# A nanobody against a rubredoxin from Alcaligenaceae

A serine in one of the target's loops was the most distinctive residue of this site, because the starting nanobody met it with both a main-chain hydrogen bond and an aromatic ring. Beside it lay small hydrophobic side chains, mostly on strands, with acidic residues around them. The target was a rubredoxin from Alcaligenaceae, possibly one domain of the full protein. Nothing here was measured: all structures and effects on binding are computational predictions.

Target sequence: MQAVALNFPRAASCSANPPAQRSPAAQEAGDEADREFNVWACVLCSFVYDEAEGLPSEGIAPGTRWEDVPEEWCCPDCSAKKSDFEMVKI

Starting nanobody: QVQLVESGGGLVQAGGSLRLSCAASGSISKIELNGWYRQAPGKQRELVAVIDSNGDTEYADSVEGRSTISSDNAKNTVYLQLSSLKPEDTAVYYCNALARDRSRGGRLGLYWGQGTQVTVSS

Folding the sequences together gives this model.
């Protein structure tokens, strides 16, 4: 039982595998480009989610806004939930 | 891994000046943004100033005209010059860096120092 959960990549715990969560075509991402892309930092570790870069290794395309990252996604470095992230104010 | 160390805090009379330093060390490939923040007792942490890799700066209204942020990229060090200090400026001052980390394949990370106390007496 535990081996089955460990045999799959860490996908289930971080939602790194929801390819269907990509925003619709780049046109919509372009429309939101007037609203600057933000950077979201984990408060428990150094990890940063940069909306402009996305997280392509986990199936989250460049330009994916934080609100469009699945709610069950978690920090790949420390497993913190989205609620443990804060927008970096500039 | 990246480490930030603040220095230059201390006790200063109202109207005086201090220069805070924040030295970054470790596996840094590029610092994209440096910021100074402060937290007074019982208050939320607030932004004081930021400087990006192009040298562009932005200041909080509460310190504009009384503070200058600058960087020395050769030393990976950012400075905050505070002048015309008031008792209301008493706080722990923290620096941070949004930086690319070689030990993480150049991924962006946000790193904080442990803080330096500034106390302004009247």
């Amino acid at each position: 039982m535990q081996a089955v959960a460990l045999n799959f990549p860490r996908a289930a715990s971080c939602s790194a595998n929801p390819p269907a969560q990509r925003s619709p075509a780049a046109q919509e991402a372009g429309d939101e480009a007037d609203r600057e892309f933000n950077v979201w930092a984990c408060v428990l570790c150094s990890f940063v989610y940069d909306e402009a870069e996305g997280l392509p290794s986990e199936g989250i395309a460049p330009g994916t806004r934080w609100e469009d990252v699945p709610e069950e996604w978690c920090c790949p470095d420390c497993s913190a939930k989205k609620s443990d992230f804060e927008m970096v104010k500039i | 891994q990246v480490q930030l160390v603040e220095s230059g805090g201390g006790l200063v009379q109202a109207g005086g000046s201090l220069r805070l330093s924040c030295a970054a060390s470790g596996s840094i490939s590029k610092i994209e943004l440096n910021g100074w923040y402060r937290q007074a007792p019982g208050k939320q942490r607030e932004l004081v100033a930021v400087i990006d890799s192009n040298g562009d700066t932005e200041y909080a209204d509460s310190v504009e005209g009384r503070s200058t942020i600058s960087s020395d990229n050769a030393k990976n060090t950012v400075y905050l010059q505070l002048s015309s200090l008031k008792p209301e400026d008493t706080a722990v001052y923290y620096c941070n860096a949004l930086a690319r980390d070689r030990s993480r394949g150049g991924r962006l990370g946000l790193y904080w120092g442990q803080g330096t106390q500034v106390t302004v007496s009247s």

Numbering runs sequentially along each chain and follows no antibody scheme. At the start, the nanobody's CDR3 made most of the contacts. Its Leu110 rested on target Ala41 and formed the main-chain hydrogen bond to the serine, Ser46, against which its Tyr111 also lay. Nanobody Leu98 covered target Val39 and Val48, and Leu108 also met Val48. Nanobody Arg100 and Arg104 formed salt bridges with target Glu53 and Asp77, respectively. Outside CDR3, Leu33 and Val50 leaned on target Ile90.

Each variant carried one mutation in the nanobody and was compared with the reference, meaning the best design up to that point.

## CDR3 around Ser46 and Asp77

Introduced into the nanobody, L110T gave a severely compromised predicted affinity. Leu110 had supplied both the hydrophobic contact with target Ala41 and the backbone bond to Ser46. With threonine, the complex could not be modelled reliably, so no new contacts can be described. A shorter, more polar side chain that branches at the β carbon was presumably a poor substitute on this nonpolar surface, and leucine stayed.

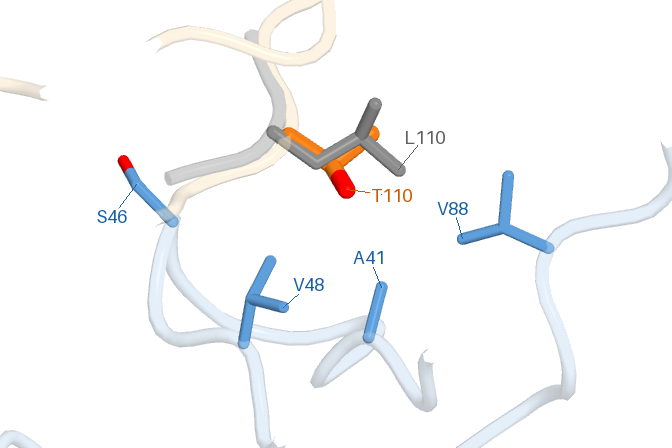
L110T laid onto the earlier design's pose near target Ala41, Ser46, Val48 and Val88, with the old side chain gray, the new one orange and target residues blue. Only one of the repeated predictions is pictured each time, with dashes for its possible hydrogen bonds; the discussion ignores those that don't recur across predictions.

For R102Y, the computed effect on binding was favorable, and this variant became the reference. Neither the arginine nor the tyrosine at this CDR3 position held a persistent contact with the target. Elsewhere, nanobody Arg107 gained a salt bridge to target Asp77, while Leu98 eased away from target Val48. The benefit may therefore have been indirect, through a change in how the loop sat.

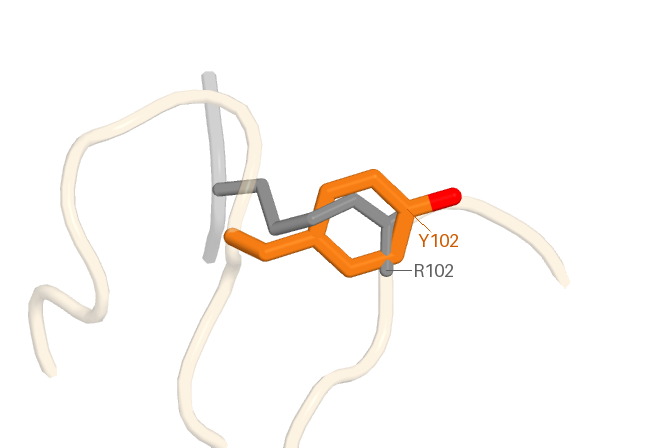
R102Y, with no target residue near enough to be drawn.

The R104Y variant was predicted to be a worse binder than the reference and was set aside. Arg104 of CDR3 had been paired with target Asp77, whereas tyrosine found no lasting partner. A neutral ring cannot replace a guanidinium group in an ion pair, so the missing salt bridge was the likely cost.

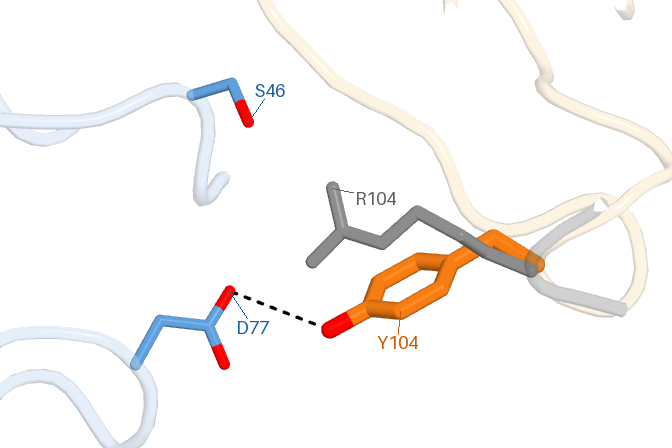
R104Y, shown with target Ser46 and Asp77.

L110V, compared with the reference, was predicted to reduce affinity sharply. Valine kept the leucine's contact with target Ala41 and its backbone bond to Ser46. It also touched target Val48, as did nanobody Leu98 once more, so the contacts do not explain the loss. Valine shares threonine's short, β-branched shape, which suggests that shape mattered here as well as hydrophobicity. Leucine was retained.

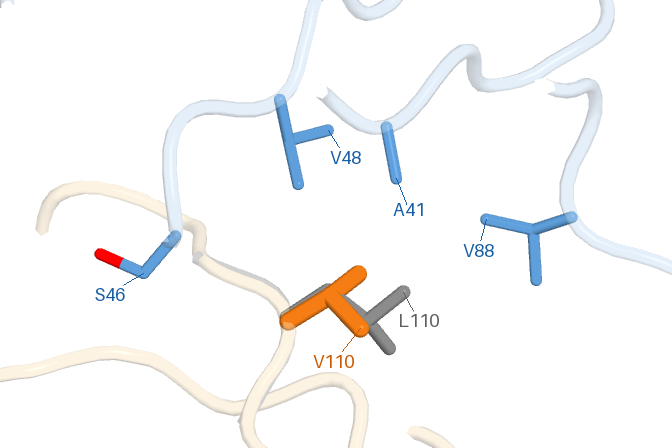
L110V, shown with target Ala41, Ser46, Val48 and Val88.

## The Ile90 edge and the Ala41 patch

If L33G were made, binding would be expected to improve, and the mutation was carried forward alongside R102Y. Leu33 in CDR1 had pressed against target Ile90, which glycine only grazed. Giving up a hydrophobic contact is usually costly, and no new interaction accounted for the gain. The leucine may have crowded this edge of the site, or glycine may have let the neighboring backbone relax.

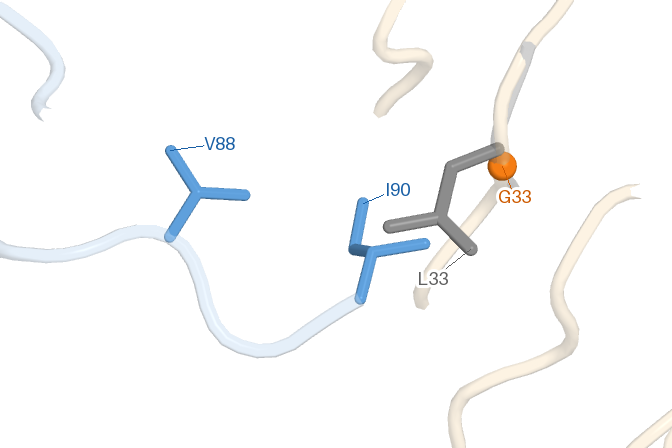
L33G, shown with target Val88 and Ile90.

The modelled effect of L110Q on binding, judged against the new reference, was a reduction, so it was not kept. Like leucine, glutamine touched target Ala41 and preserved the backbone bond to Ser46, and nanobody Arg104 added a hydrogen bond to that serine. The penalty was milder than those for threonine and valine. One reading of all three is that glutamine kept the reach and unbranched β carbon of leucine but brought a polar amide to a surface that preferred hydrocarbon.

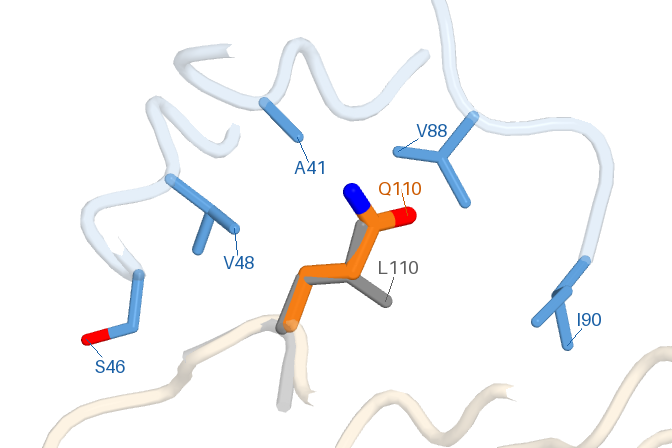
L110Q, shown with target Ala41, Ser46, Val48, Val88 and Ile90.

Placed in CDR2, V50Y gave a much weaker predicted affinity and was dropped. In the reference, Val50 only brushed target Lys89 and Ile90. Tyrosine lay against both and hydrogen-bonded to the Lys89 backbone. Nanobody Glu58 also gained a salt bridge with Lys89, and Leu98 settled onto Ile90. These additions do not account for a loss, although the large ring may have made them at the expense of the overall fit.

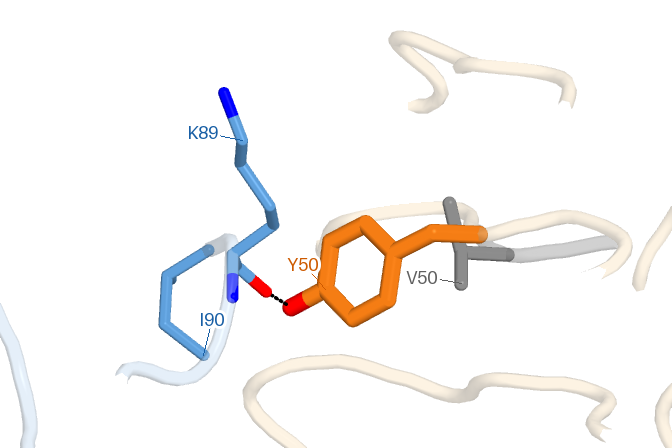
V50Y, shown with target Lys89 and Ile90.

## The middle of CDR3 and Glu53

For G106N, the computed effect on binding was neutral, and the reference stood. Neither glycine nor asparagine engaged the target consistently from this CDR3 position. A salt bridge appeared between nanobody framework Arg45 and target Glu86, with no evident net benefit. The loop apparently did not depend on glycine's conformational freedom here.

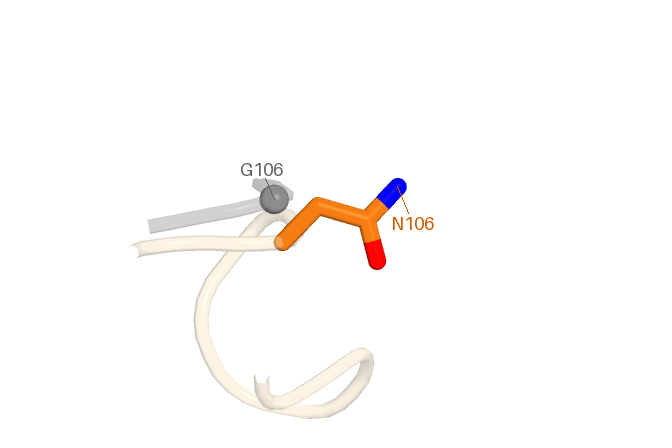
G106N, with no target residue within drawing range.

Against this target, the R100F variant was modelled as a poorer binder than the reference and went no further. Arg100 in CDR3 had formed a salt bridge with target Glu53, and phenylalanine made no stable contact in its place. With target Asp50 also nearby, this acidic corner probably offered little to a nonpolar ring.

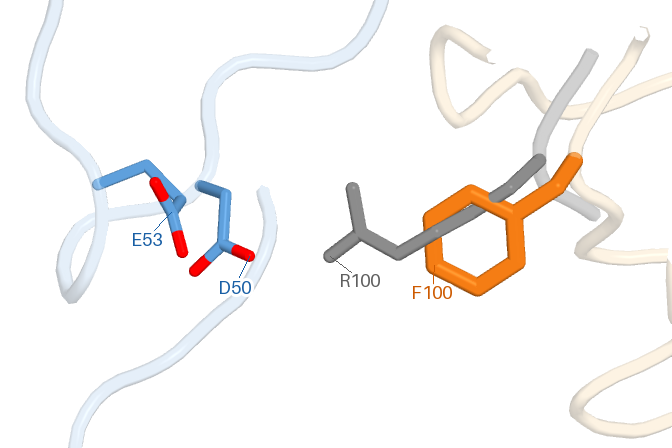
R100F, shown with target Asp50 and Glu53.

## The surface from Val39 to Ile90

V50D, compared with the reference, was predicted to preserve affinity, and valine stayed. Aspartate, like valine, made only glancing contact with target Lys89 and Ile90, and its charge formed no salt bridge with the lysine. Taken with the tyrosine variant, this suggested that nanobody position 50 was more sensitive to bulk than to polarity.

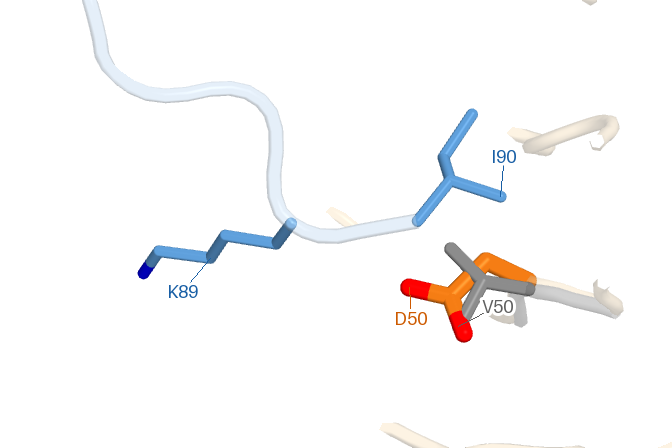
V50D, shown with target Lys89 and Ile90.

If L98F were made, binding would probably be badly compromised, so the prediction left leucine in place. Leu98 of CDR3 sat lightly over target Val39, Val48, Val88 and Ile90. Phenylalanine pressed on all of them, and nanobody Glu58 again paired with target Lys89. Hydrophobic contact alone would have argued for the ring. More plausibly, the space suited a leucine, and a rigid aromatic group disturbed the seating of the surrounding interface.

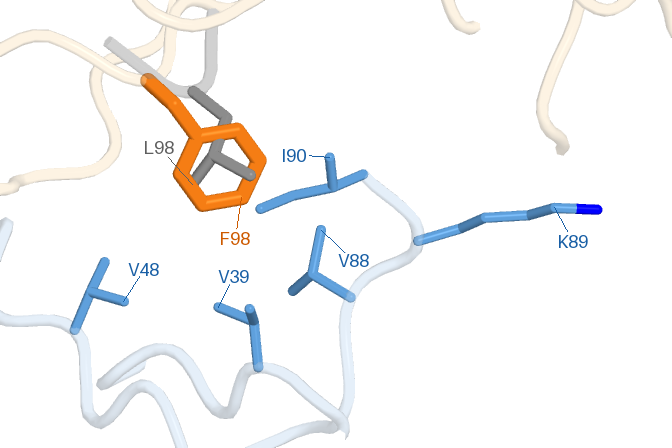
L98F, shown with target Val39, Val48, Val88, Lys89 and Ile90.

The predicted effect of L108M on binding was neutral, and it was not adopted. Leu108 in CDR3 rested on target Val48, while methionine extended that contact to Val39 and Asp50. The position seemed to have room for either aliphatic side chain, with the wider reach perhaps offset by the cost of ordering a more flexible one.

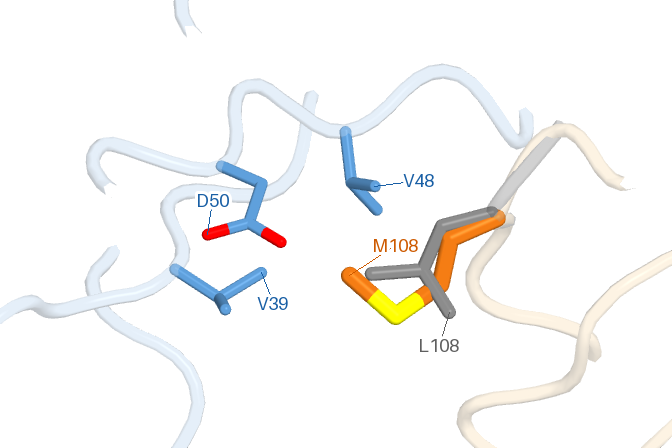
L108M, shown with target Val39, Val48 and Asp50.

## The acidic corner and the Ser46 loop

Introduced into the nanobody, R100K gave a greatly reduced computed affinity, and arginine was kept. Lysine retained the positive charge, yet it lost the salt bridge to target Glu53 and found no other regular partner. Arginine's longer reach and planar, multiply hydrogen-bonding head were probably what the carboxylate required. The contacts do not show why lysine fared even worse than phenylalanine.

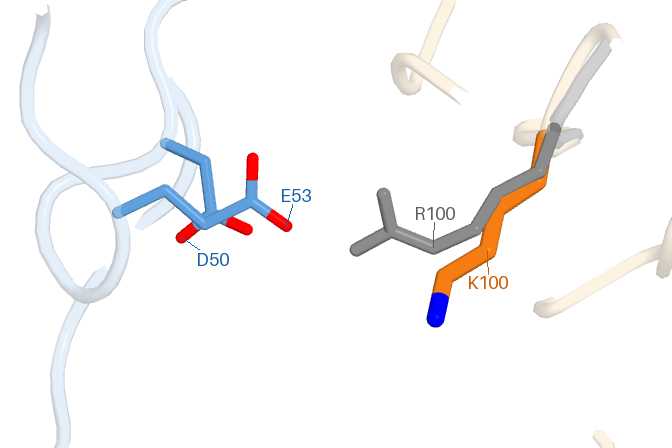
R100K, shown with target Asp50 and Glu53.

For Y111F, the predicted effect on binding was favorable, and it joined R102Y and L33G in the reference. Tyrosine and phenylalanine both lay against target Ser46 from this position at the end of CDR3, so the contacts leave the gain unexplained. The tyrosine hydroxyl had shown no hydrogen bond to the target, and removing it may have spared the cost of desolvating an unpaired polar group.

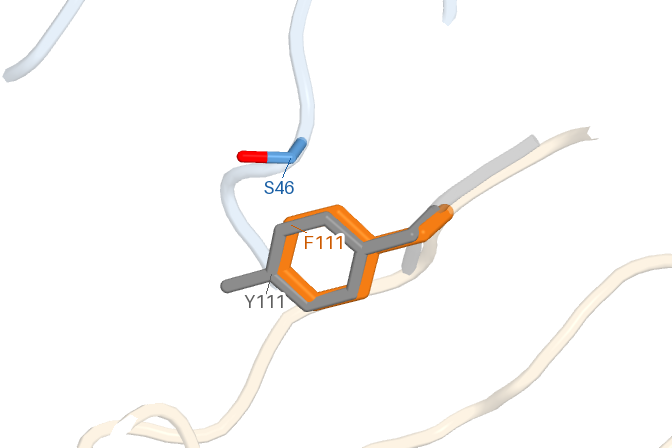
Y111F, shown with target Ser46.

## The base and middle of CDR3

The L98W variant was predicted to be a far worse binder than the reference and was discarded. Leucine had been in light contact with target Val39, Val48 and Ile90, but with tryptophan no trustworthy binding arrangement emerged. Although its contacts could not be read, the result agreed with the phenylalanine variant in suggesting too little room for an aromatic side chain.

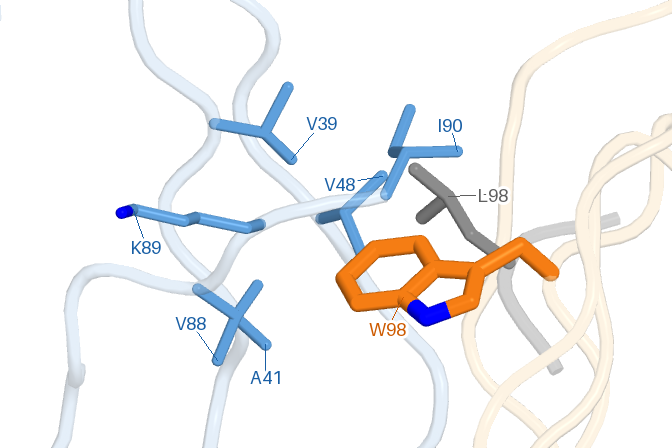
L98W, shown with target Val39, Ala41, Val48, Val88, Lys89 and Ile90.

G106N, now compared with the reference containing Phe111, was again predicted to preserve affinity. Neither residue at nanobody position 106 made sustained contact with the target, and this time no salt bridge was gained elsewhere. Glycine was retained.

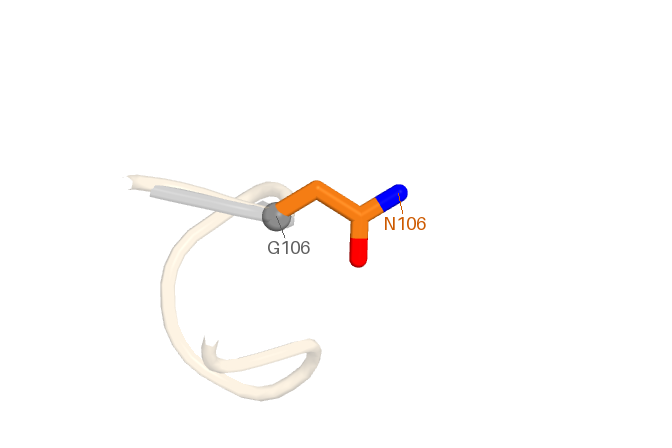
G106N, with no target residue close enough to show.

## What the site asks of a binder

The best design overall was L33G/R102Y/Y111F. It was predicted to bind far better than the starting nanobody, and its interface was modelled with confidence.

Final nanobody: QVQLVESGGGLVQAGGSLRLSCAASGSISKIEGNGWYRQAPGKQRELVAVIDSNGDTEYADSVEGRSTISSDNAKNTVYLQLSSLKPEDTAVYYCNALARDYSRGGRLGLFWGQGTQVTVSS

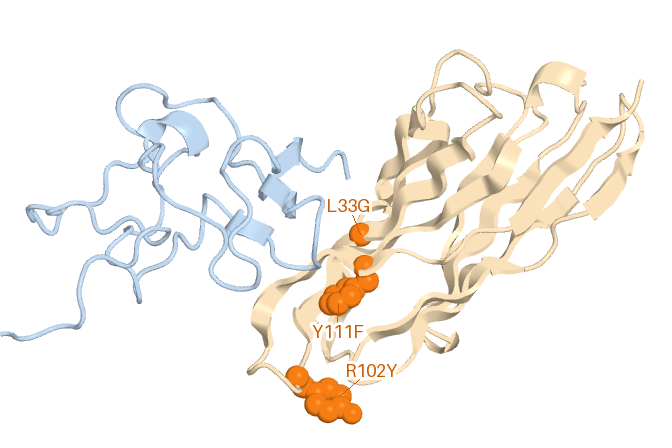
The whole final complex, with the target pale blue, the nanobody pale orange and the side chains that differ from the start as orange spheres.

The predictions favored an interface carried by CDR3, with aliphatic contacts flanked by arginines. Nanobody Leu110, lying on target Ala41 and Val88 and bonded through its backbone to Ser46, was preferred to every replacement tried. Phenylalanine was favored over tyrosine at neighboring position 111, and leucine or methionine served at 108, over target Val48 and Asp50. The target's acidic residues were best met by Arg100 at Glu53 and by Arg104 at Asp77, where Arg107 also paired. Tyrosine was preferred to arginine at 102, without a steady contact of its own.

Toward target Ile90, the predictions favored modest side chains on the nanobody: glycine at 33, valine or aspartate at 50, and leucine at 98. They argued against aromatic rings at 50 and 98, β-branched or polar residues at 110, and giving up the arginines at 100 and 104, even for lysine at 100. On this surface, extra contacts were a poor guide to better predicted binding.